Researcher: Which surface does this nanobody cover on its target, a bacterial VRR-NUC domain-containing protein?

The target: MPRNMPPTDGYPSEHLEQVQLVAMVEAAYPREAAMLFAIPNGGDRNVLVAVKLKKEGVRRGVPDMFLALPRGGWHGLFIEMKRRRGGVVSREQKEYIAALNAAGYRACVCRGCDEAFEAIRNYLK

The starting binder: QVQLQESGGGLVQAGGSLRLSCAASGNILELLVLGWYRQAPGKEREFVAAIAWSGFSYYADSVKGRFTISRDNAKNTVYLQMNSLKPEDTAVYYCASALRDYWGQGTQVTVSS

Predicted structure:
Amino acid sequence: MPRNMPPTDGYPSEHLEQVQLVAMVEAAYPREAAMLFAIPNGGDRNVLVAVKLKKEGVRRGVPDMFLALPRGGWHGLFIEMKRRRGGVVSREQKEYIAALNAAGYRACVCRGCDEAFEAIRNYLK
Amino acid sequence: QVQLQESGGGLVQAGGSLRLSCAASGNILELLVLGWYRQAPGKEREFVAAIAWSGFSYYADSVKGRFTISRDNAKNTVYLQMNSLKPEDTAVYYCASALRDYWGQGTQVTVSS
């Protein structure tokens, strides 16, 4: 039985989409997968953990994942993961993504593991 | 903690078809994405196809259009339908977890001309 059951609307959680993405990249692009990692920017936490993470440099609006490989003049690919339905892109996320693209990174919002995998595949071409 | 068991291999004429199965059990997070790999004699293992729990799949260029990966989540079983087989498809085929921590024992596929 899956540990993280889908929400009541039948779509996988953002967590499950991200786990599937990481696993698919590991399967298809094992060399490149070593340079794909998650960036802490939220999740369940008590107040003490939240304060600690903020003091350690966790920032609101930073995308969920980074592929640290340069391609086509770009310095890496940032991915903001969302569920296929119901995920909201905050103003802070939109502003951060715009700033990253202006700074020479590719940055995008991907709804579901399939969109994110295609973004990675296209980036690595 | 994860077990993977392949079946369905055998000898087949070029142009023929085979269907491989991978029965999986264990920690579901390790089973969210399963893949097929193959190894011909004297060569390194190579990626063939992978499928996510959601049904999203991806194929190596060498098999795209000829092979179809699918899964039955109720049975925790992944299938590889191999059509239009060529002698160069001859290999031991392995089912593996996406991080390649867990592998099946392999099943031999031999394609004769």
């Amino acid at each position: 039985m899956p540990r993280n059951m889908p929400p009541t609307d039948g779509y996988p959680s953002e967590h499950l989409e991200q786990v599937q993405l990481v696993a698919m990249v590991e399967a298809a692009y094992p060399r490149e997968a070593a340079m794909l990692f998650a960036i802490p920017n939220g999740g369940d936490r008590n107040v003490l953990v939240a304060v600690k993470l903020k003091k350690e440099g966790v920032r609101r609006g930073v995308p969920d994942m980074f592929l640290a490989l340069p391609r086509g003049g770009w310095h890496g690919l940032f991915i903001e993961m969302k569920r296929r339905r119901g995920g909201v892109v905050s103003r802070e996320q939109k502003e951060y993504i715009a700033a990253l693209n202006a700074a020479g990174y590719r940055a995008c919002v991907c709804r579901g593991c399939d969109e994110a995998f295609e973004a990675i595949r296209n980036y690595l071409k | 903690q994860v077990q993977l068991q392949e079946s369905g291999g055998g000898l087949v004429q070029a142009g023929g078809s085979l269907r491989l199965s991978c029965a999986a059990s264990g920690n579901i997070l390790e089973l969210l994405v399963l893949g097929w790999y193959r190894q011909a004699p004297g060569k390194e293992r190579e990626f063939v196809a992978a499928i996510a729990w959601s049904g999203f799949s991806y194929y190596a260029d060498s098999v795209k259009g000829r092979f179809t990966i699918s899964r039955d989540n109720a049975k925790n079983t992944v299938y590889l339908q191999m059509n239009s087989l060529k002698p160069e498809d001859t290999a031991v085929y392995y089912c593996a977890s996406a991080l390649r921590d867990y592998w099946g024992q392999g099943t031999q596929v031999t394609v004769s001309s």

Modeller: Mainly a helical face, comprising the target's V19 to A28 and, on another helix, C113 to F117. Numbering is sequential along each chain, not an antibody scheme. All structures and outcomes here are model predictions, untested by experiment.

Researcher: Does the first trial, Y58I in CDR2, enhance binding?

Modeller: Yes, it is predicted to. Tyrosine lies against the target's A28, F117 and R121 and hydrogen-bonds to its Y29. Isoleucine gives up that bond and nestles against the target's M24 and F117, a greasy patch that probably suits a compact hydrophobic group. Y58I joins the best design so far, the basis for each new trial.

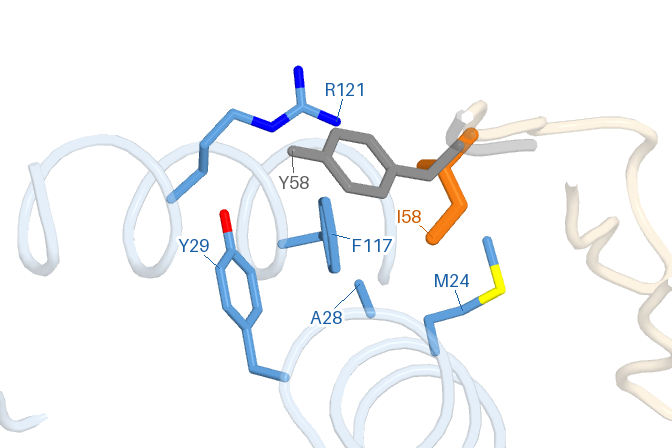
Y58I near the target's M24, Y29 and F117, with the old side chain gray, the new one orange and target residues blue. The close-ups each come from a single predicted structure, whose polar contacts are dashed; the text goes by what most predictions agree on, which may be fewer bonds.

Researcher: Does L29A in CDR1 weaken or strengthen binding?

Modeller: It weakens it in the prediction. Leucine only grazes the target's R3, N4 and L16, and alanine keeps no steady contact. Even that light touch may contribute.

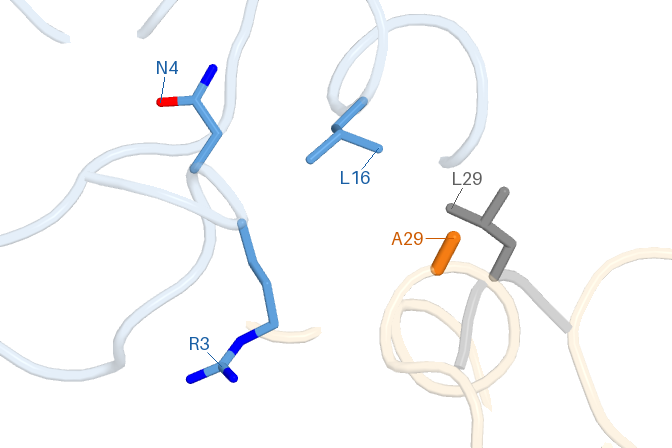
L29A beside the target's R3, N4 and L16.

Researcher: What is your verdict on I58G?

Modeller: A large predicted hindrance. Glycine loses isoleucine's packing against the target's F117 and hardly reaches M24, while the binder's W53 loses its backbone hydrogen bond to the target's Q20. Removing the side chain probably leaves the patch uncovered and loosens CDR2.

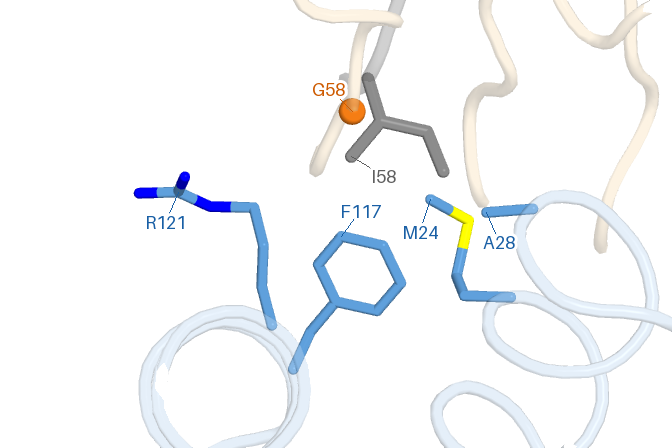
I58G with the target's M24 and F117.

Researcher: What affinity change is expected for L99H in CDR3?

Modeller: None to speak of. Leucine rests against the target's E26, whereas histidine hydrogen-bonds to it and packs against V22 and A23. However, the binder's R100 loses its salt bridge to E26, so gain and loss may cancel. Leucine stays.

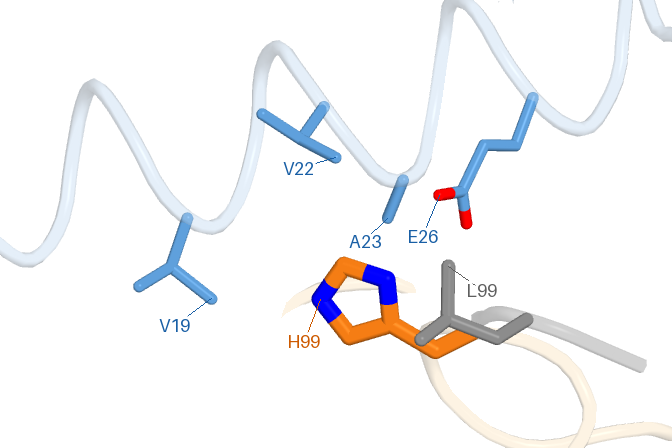
L99H with the target's V22, A23 and E26.

Researcher: Does the binder do better with L99F?

Modeller: Yes, predicted binding improves. Where leucine meets the target's E26, phenylalanine spreads over V19, V22 and A23, and the binder's R100 now packs against E26. A broad ring seems well suited to these small nonpolar side chains. L99F is carried forward.

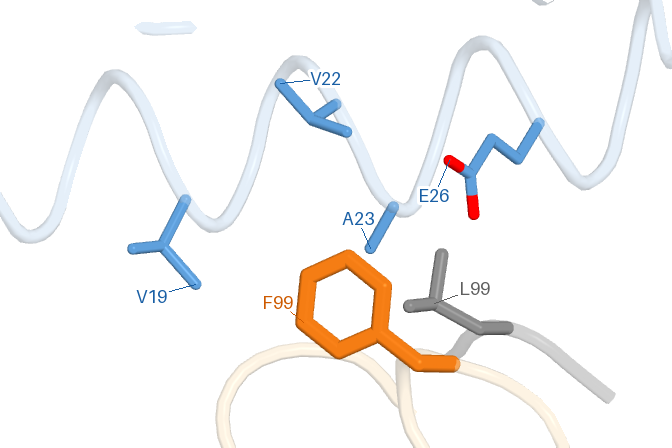
L99F with the target's V19, V22, A23 and E26.

Researcher: Does A50P in CDR2 enhance binding?

Modeller: No, it reduces predicted binding. Alanine just brushes the target's M24. Proline packs against M24 and A27, but the binder's A52 loses M24. Proline is rigid and lacks a backbone NH, so it may distort the strand.

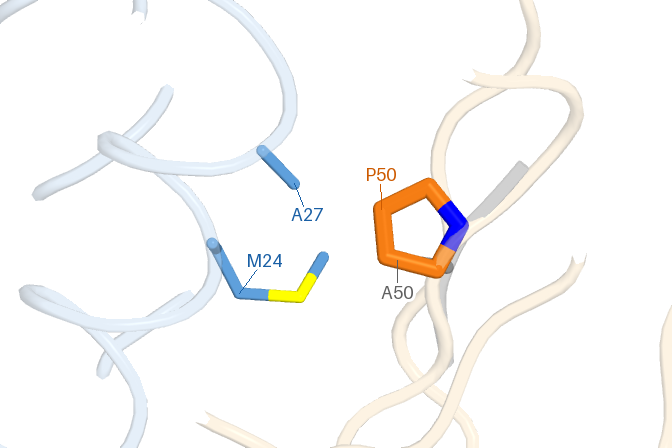
A50P with the target's M24 and A27.

Researcher: Does F99V weaken or strengthen the interaction?

Modeller: The model has it weakening. Valine keeps the target's A23 but loses the ring's contacts with V19 and V22. It appears too short to span the patch.

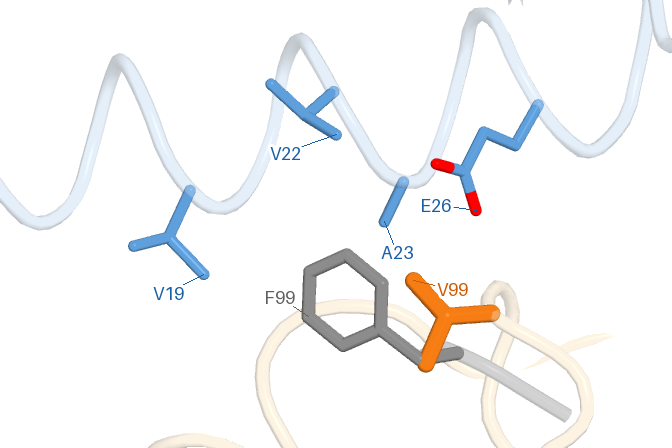
F99V with the target's V19, V22 and A23.

Researcher: Is I51L+A52I in CDR2 a help or a hindrance?

Modeller: A severe hindrance, as modelled. Beforehand, the binder's A52 packs against the target's M24 and its I51 skims that residue. Afterwards, the binder has no reliable placement. Extra bulk at 52 may crowd the helix, but the substitutions cannot be judged separately.

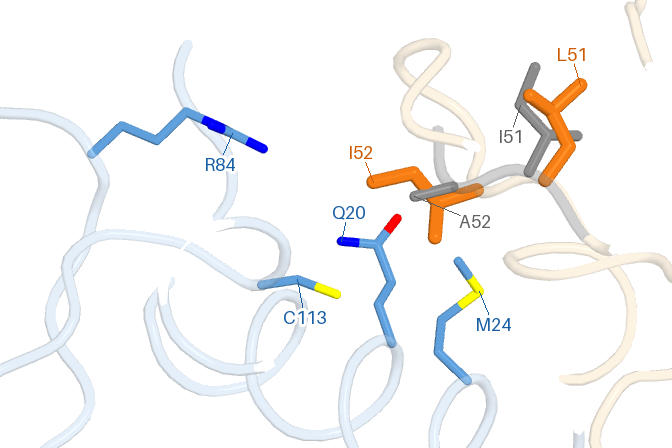
I51L+A52I near the target's Q20 and M24.

Researcher: What is the expected effect of F56P in CDR2?

Modeller: Hardly any. Phenylalanine covers the target's M24, D114 and F117, while proline meets C113 and D114. Contacts shift elsewhere too, with the binder's W53 reaching the target's M5, which may offset the missing ring. Phenylalanine stays.

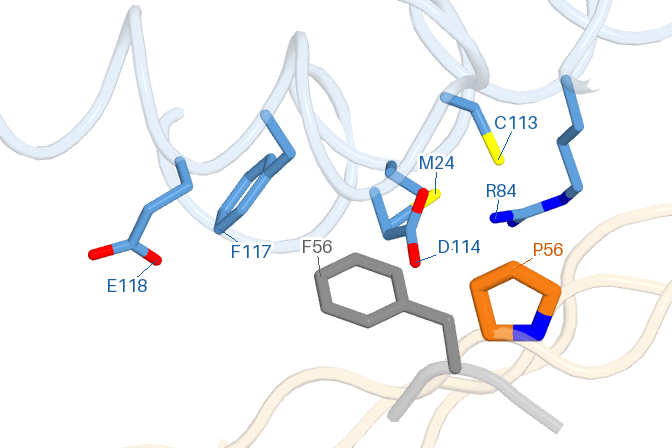
F56P with the target's M24, C113, D114 and F117.

Researcher: Is binding better with F56Y?

Modeller: No, it is predicted to be about the same. Tyrosine preserves the ring's contacts and adds a hydrogen bond to the target's E118. That bond may only repay the cost of pulling both groups from water, and the substitution is not kept.

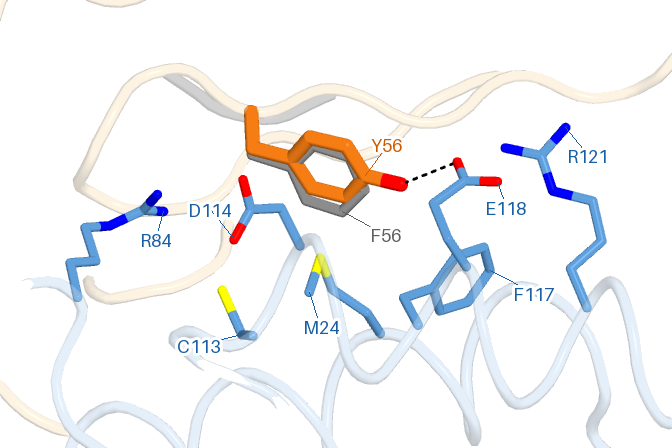
F56Y with the target's M24, D114, F117 and E118.

Researcher: Does W53V in CDR2 enhance binding?

Modeller: No, computed binding falls. Tryptophan's backbone hydrogen-bonds to the target's Q20, which valine scarcely touches, and the binder's A52 loses the target's M24. Valine branches close to the backbone and may shift the loop.

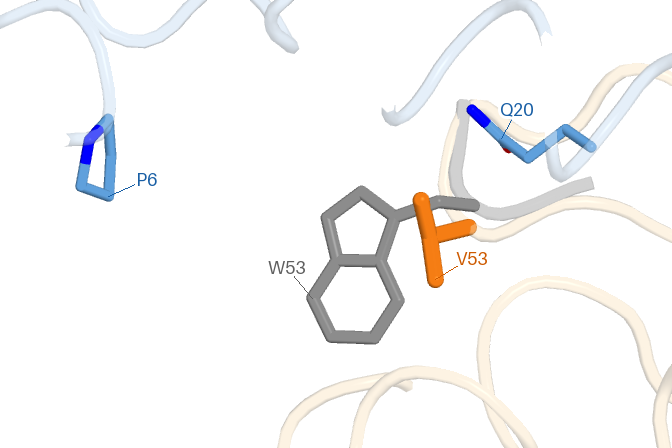
W53V with the target's P6 and Q20.

Researcher: Does S54P+F56I, also in CDR2, weaken or strengthen binding?

Modeller: It sharply weakens predicted binding. Serine's faint contact with the target's Q20 disappears, and isoleucine keeps D114 but loses M24 and F117. Since F56P tolerates losing the ring, proline at 54 is a suspect, though neither substitution is isolated.

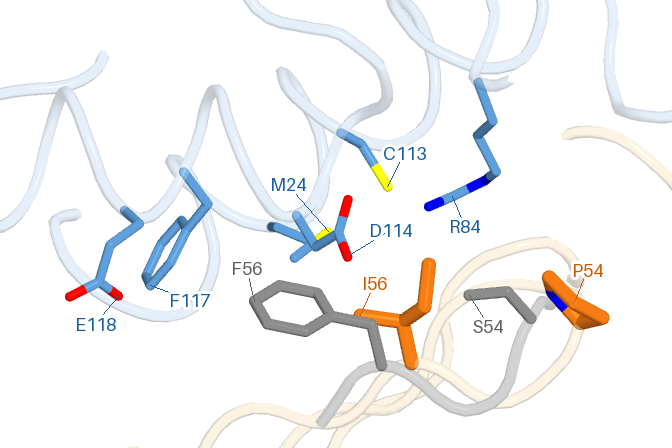
S54P+F56I with the target's M24, D114 and F117.

Researcher: And your verdict on I51R+I58L?

Modeller: A major predicted hindrance. Arginine loses isoleucine's slight contact with the target's M24, while leucine at 58 keeps F117 but trades M24 for A28. Position 51 usually faces into a nanobody's fold, where charge could be disruptive, but either substitution might be responsible.

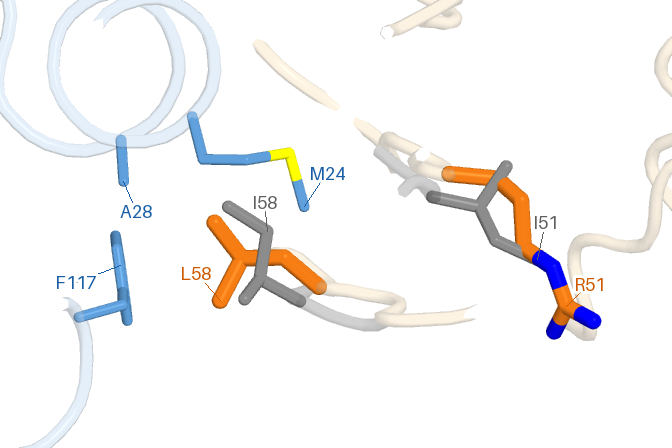
I51R+I58L with the target's M24, A28 and F117.

Researcher: What affinity change is expected for V33I in CDR1?

Modeller: A large decrease. Valine sits against the target's Q20, A23 and M24, at the centre of the interface. With isoleucine, the model finds no dependable binding arrangement, suggesting there is no room for even one more carbon.

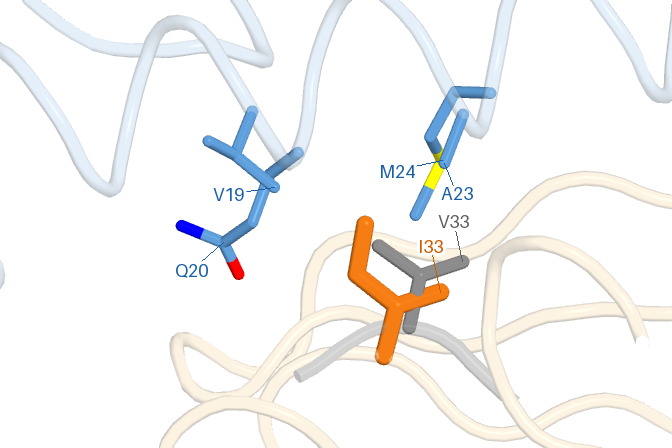
V33I with the target's Q20, A23 and M24.

Researcher: Does the binder do better with I28F+L32I in CDR1?

Modeller: Yes, better in the prediction. Isoleucine at 28 contacts the target's P6, and phenylalanine extends this to M5 and L16. Position 32 meets the target's L16 and Q20 both before and after. The wider nonpolar coverage is a plausible reason, but the credit belongs to the pair, and both are carried forward.

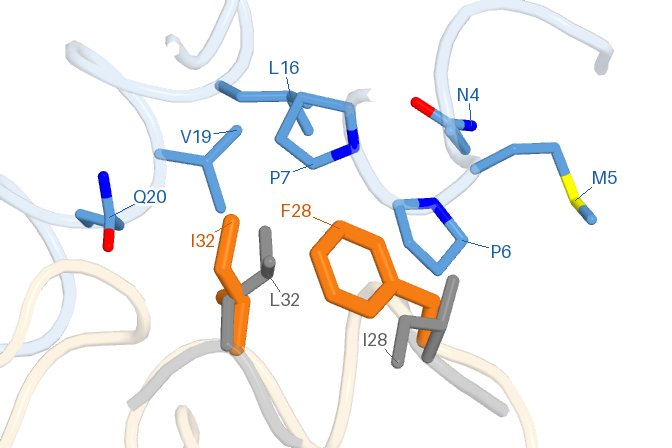
I28F+L32I with the target's M5, P6, L16 and Q20.

Researcher: Does F28H enhance binding?

Modeller: No, it is expected to reduce it. Histidine keeps the target's M5 and P6 and gains N4, but loses L16. This suggests that a larger, more hydrophobic ring matters here for bridging the target's N-terminal loop and helix.

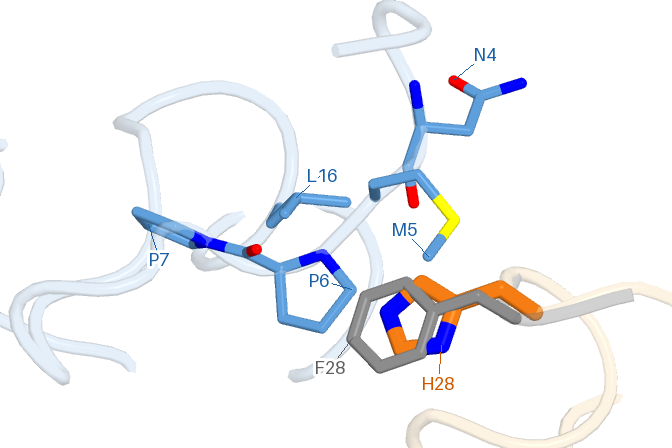
F28H with the target's N4, M5, P6 and L16.

Researcher: Does F99A weaken or strengthen binding?

Modeller: It weakens modelled binding. The ring now covers the target's V19, V22, A23 and E26, whereas alanine only grazes E26. As with valine, the side chain seems too small.

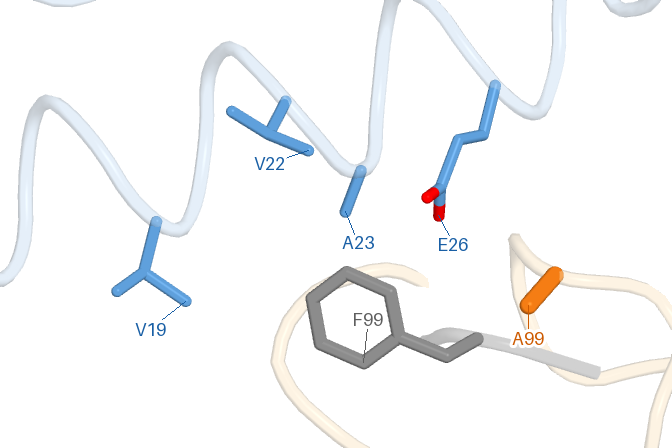
F99A with the target's V19, V22, A23 and E26.

Researcher: How do you judge W53L+R100N?

Modeller: A predicted hindrance. Leucine keeps the backbone bond to the target's Q20 but loses tryptophan's packing against P7. Asparagine, short and uncharged, gives up arginine's salt bridge and packing with the target's E26. Either loss could explain the drop.

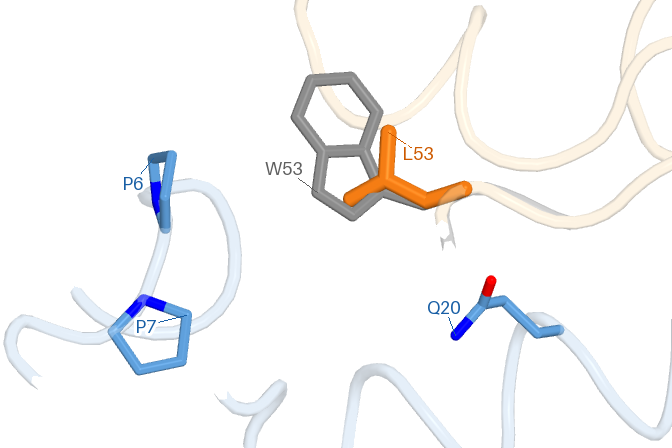
W53L with the target's P6, P7 and Q20.

Researcher: What change is expected with L29T?

Modeller: Essentially none. In the best design so far, leucine packs against the target's N4 and V19, while threonine hydrogen-bonds to N4. The polar contact apparently compensates in a way alanine could not. Leucine stays.

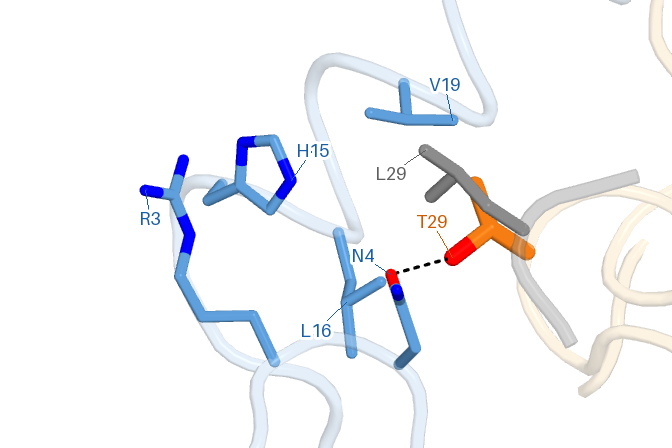
L29T with the target's N4 and V19.

Researcher: Which design is best overall?

Modeller: The one carrying I28F+L32I+Y58I+L99F. Its predicted binding is far better than the starting binder's, and its modelled interface is confident.

Its sequence: QVQLQESGGGLVQAGGSLRLSCAASGNFLELIVLGWYRQAPGKEREFVAAIAWSGFSIYADSVKGRFTISRDNAKNTVYLQMNSLKPEDTAVYYCASAFRDYWGQGTQVTVSS

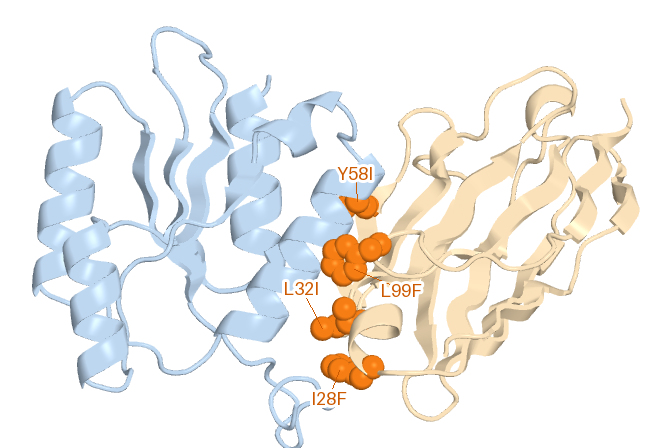
The final complex, with the target pale blue, the binder pale orange and the substituted side chains as orange spheres.

Researcher: What does this target want from a binder?

Modeller: The predictions favor hydrophobic side chains sized to each patch. That means phenylalanine at binder position 99 over the target's V19, V22 and A23, and isoleucine at 58 against its M24 and F117. They also favor phenylalanine at 28 over the target's M5, P6 and L16, alongside isoleucine at 32.

The binder's V33 and probably A52 are best left small. Its W53 is worth keeping for the backbone bond to the target's Q20, and probably its R100 for the salt bridge to E26. Position 56 accepts tyrosine or proline and position 29 accepts threonine, but their new contacts bring no predicted gain.

The predictions argue against stripping the side chain at binder positions 29, 58 or 99, enlarging 33, or placing histidine at 28, proline at 50 or valine at 53. Substitutions at 51 and proline at 54 also deserve caution, though they appear only in pairs.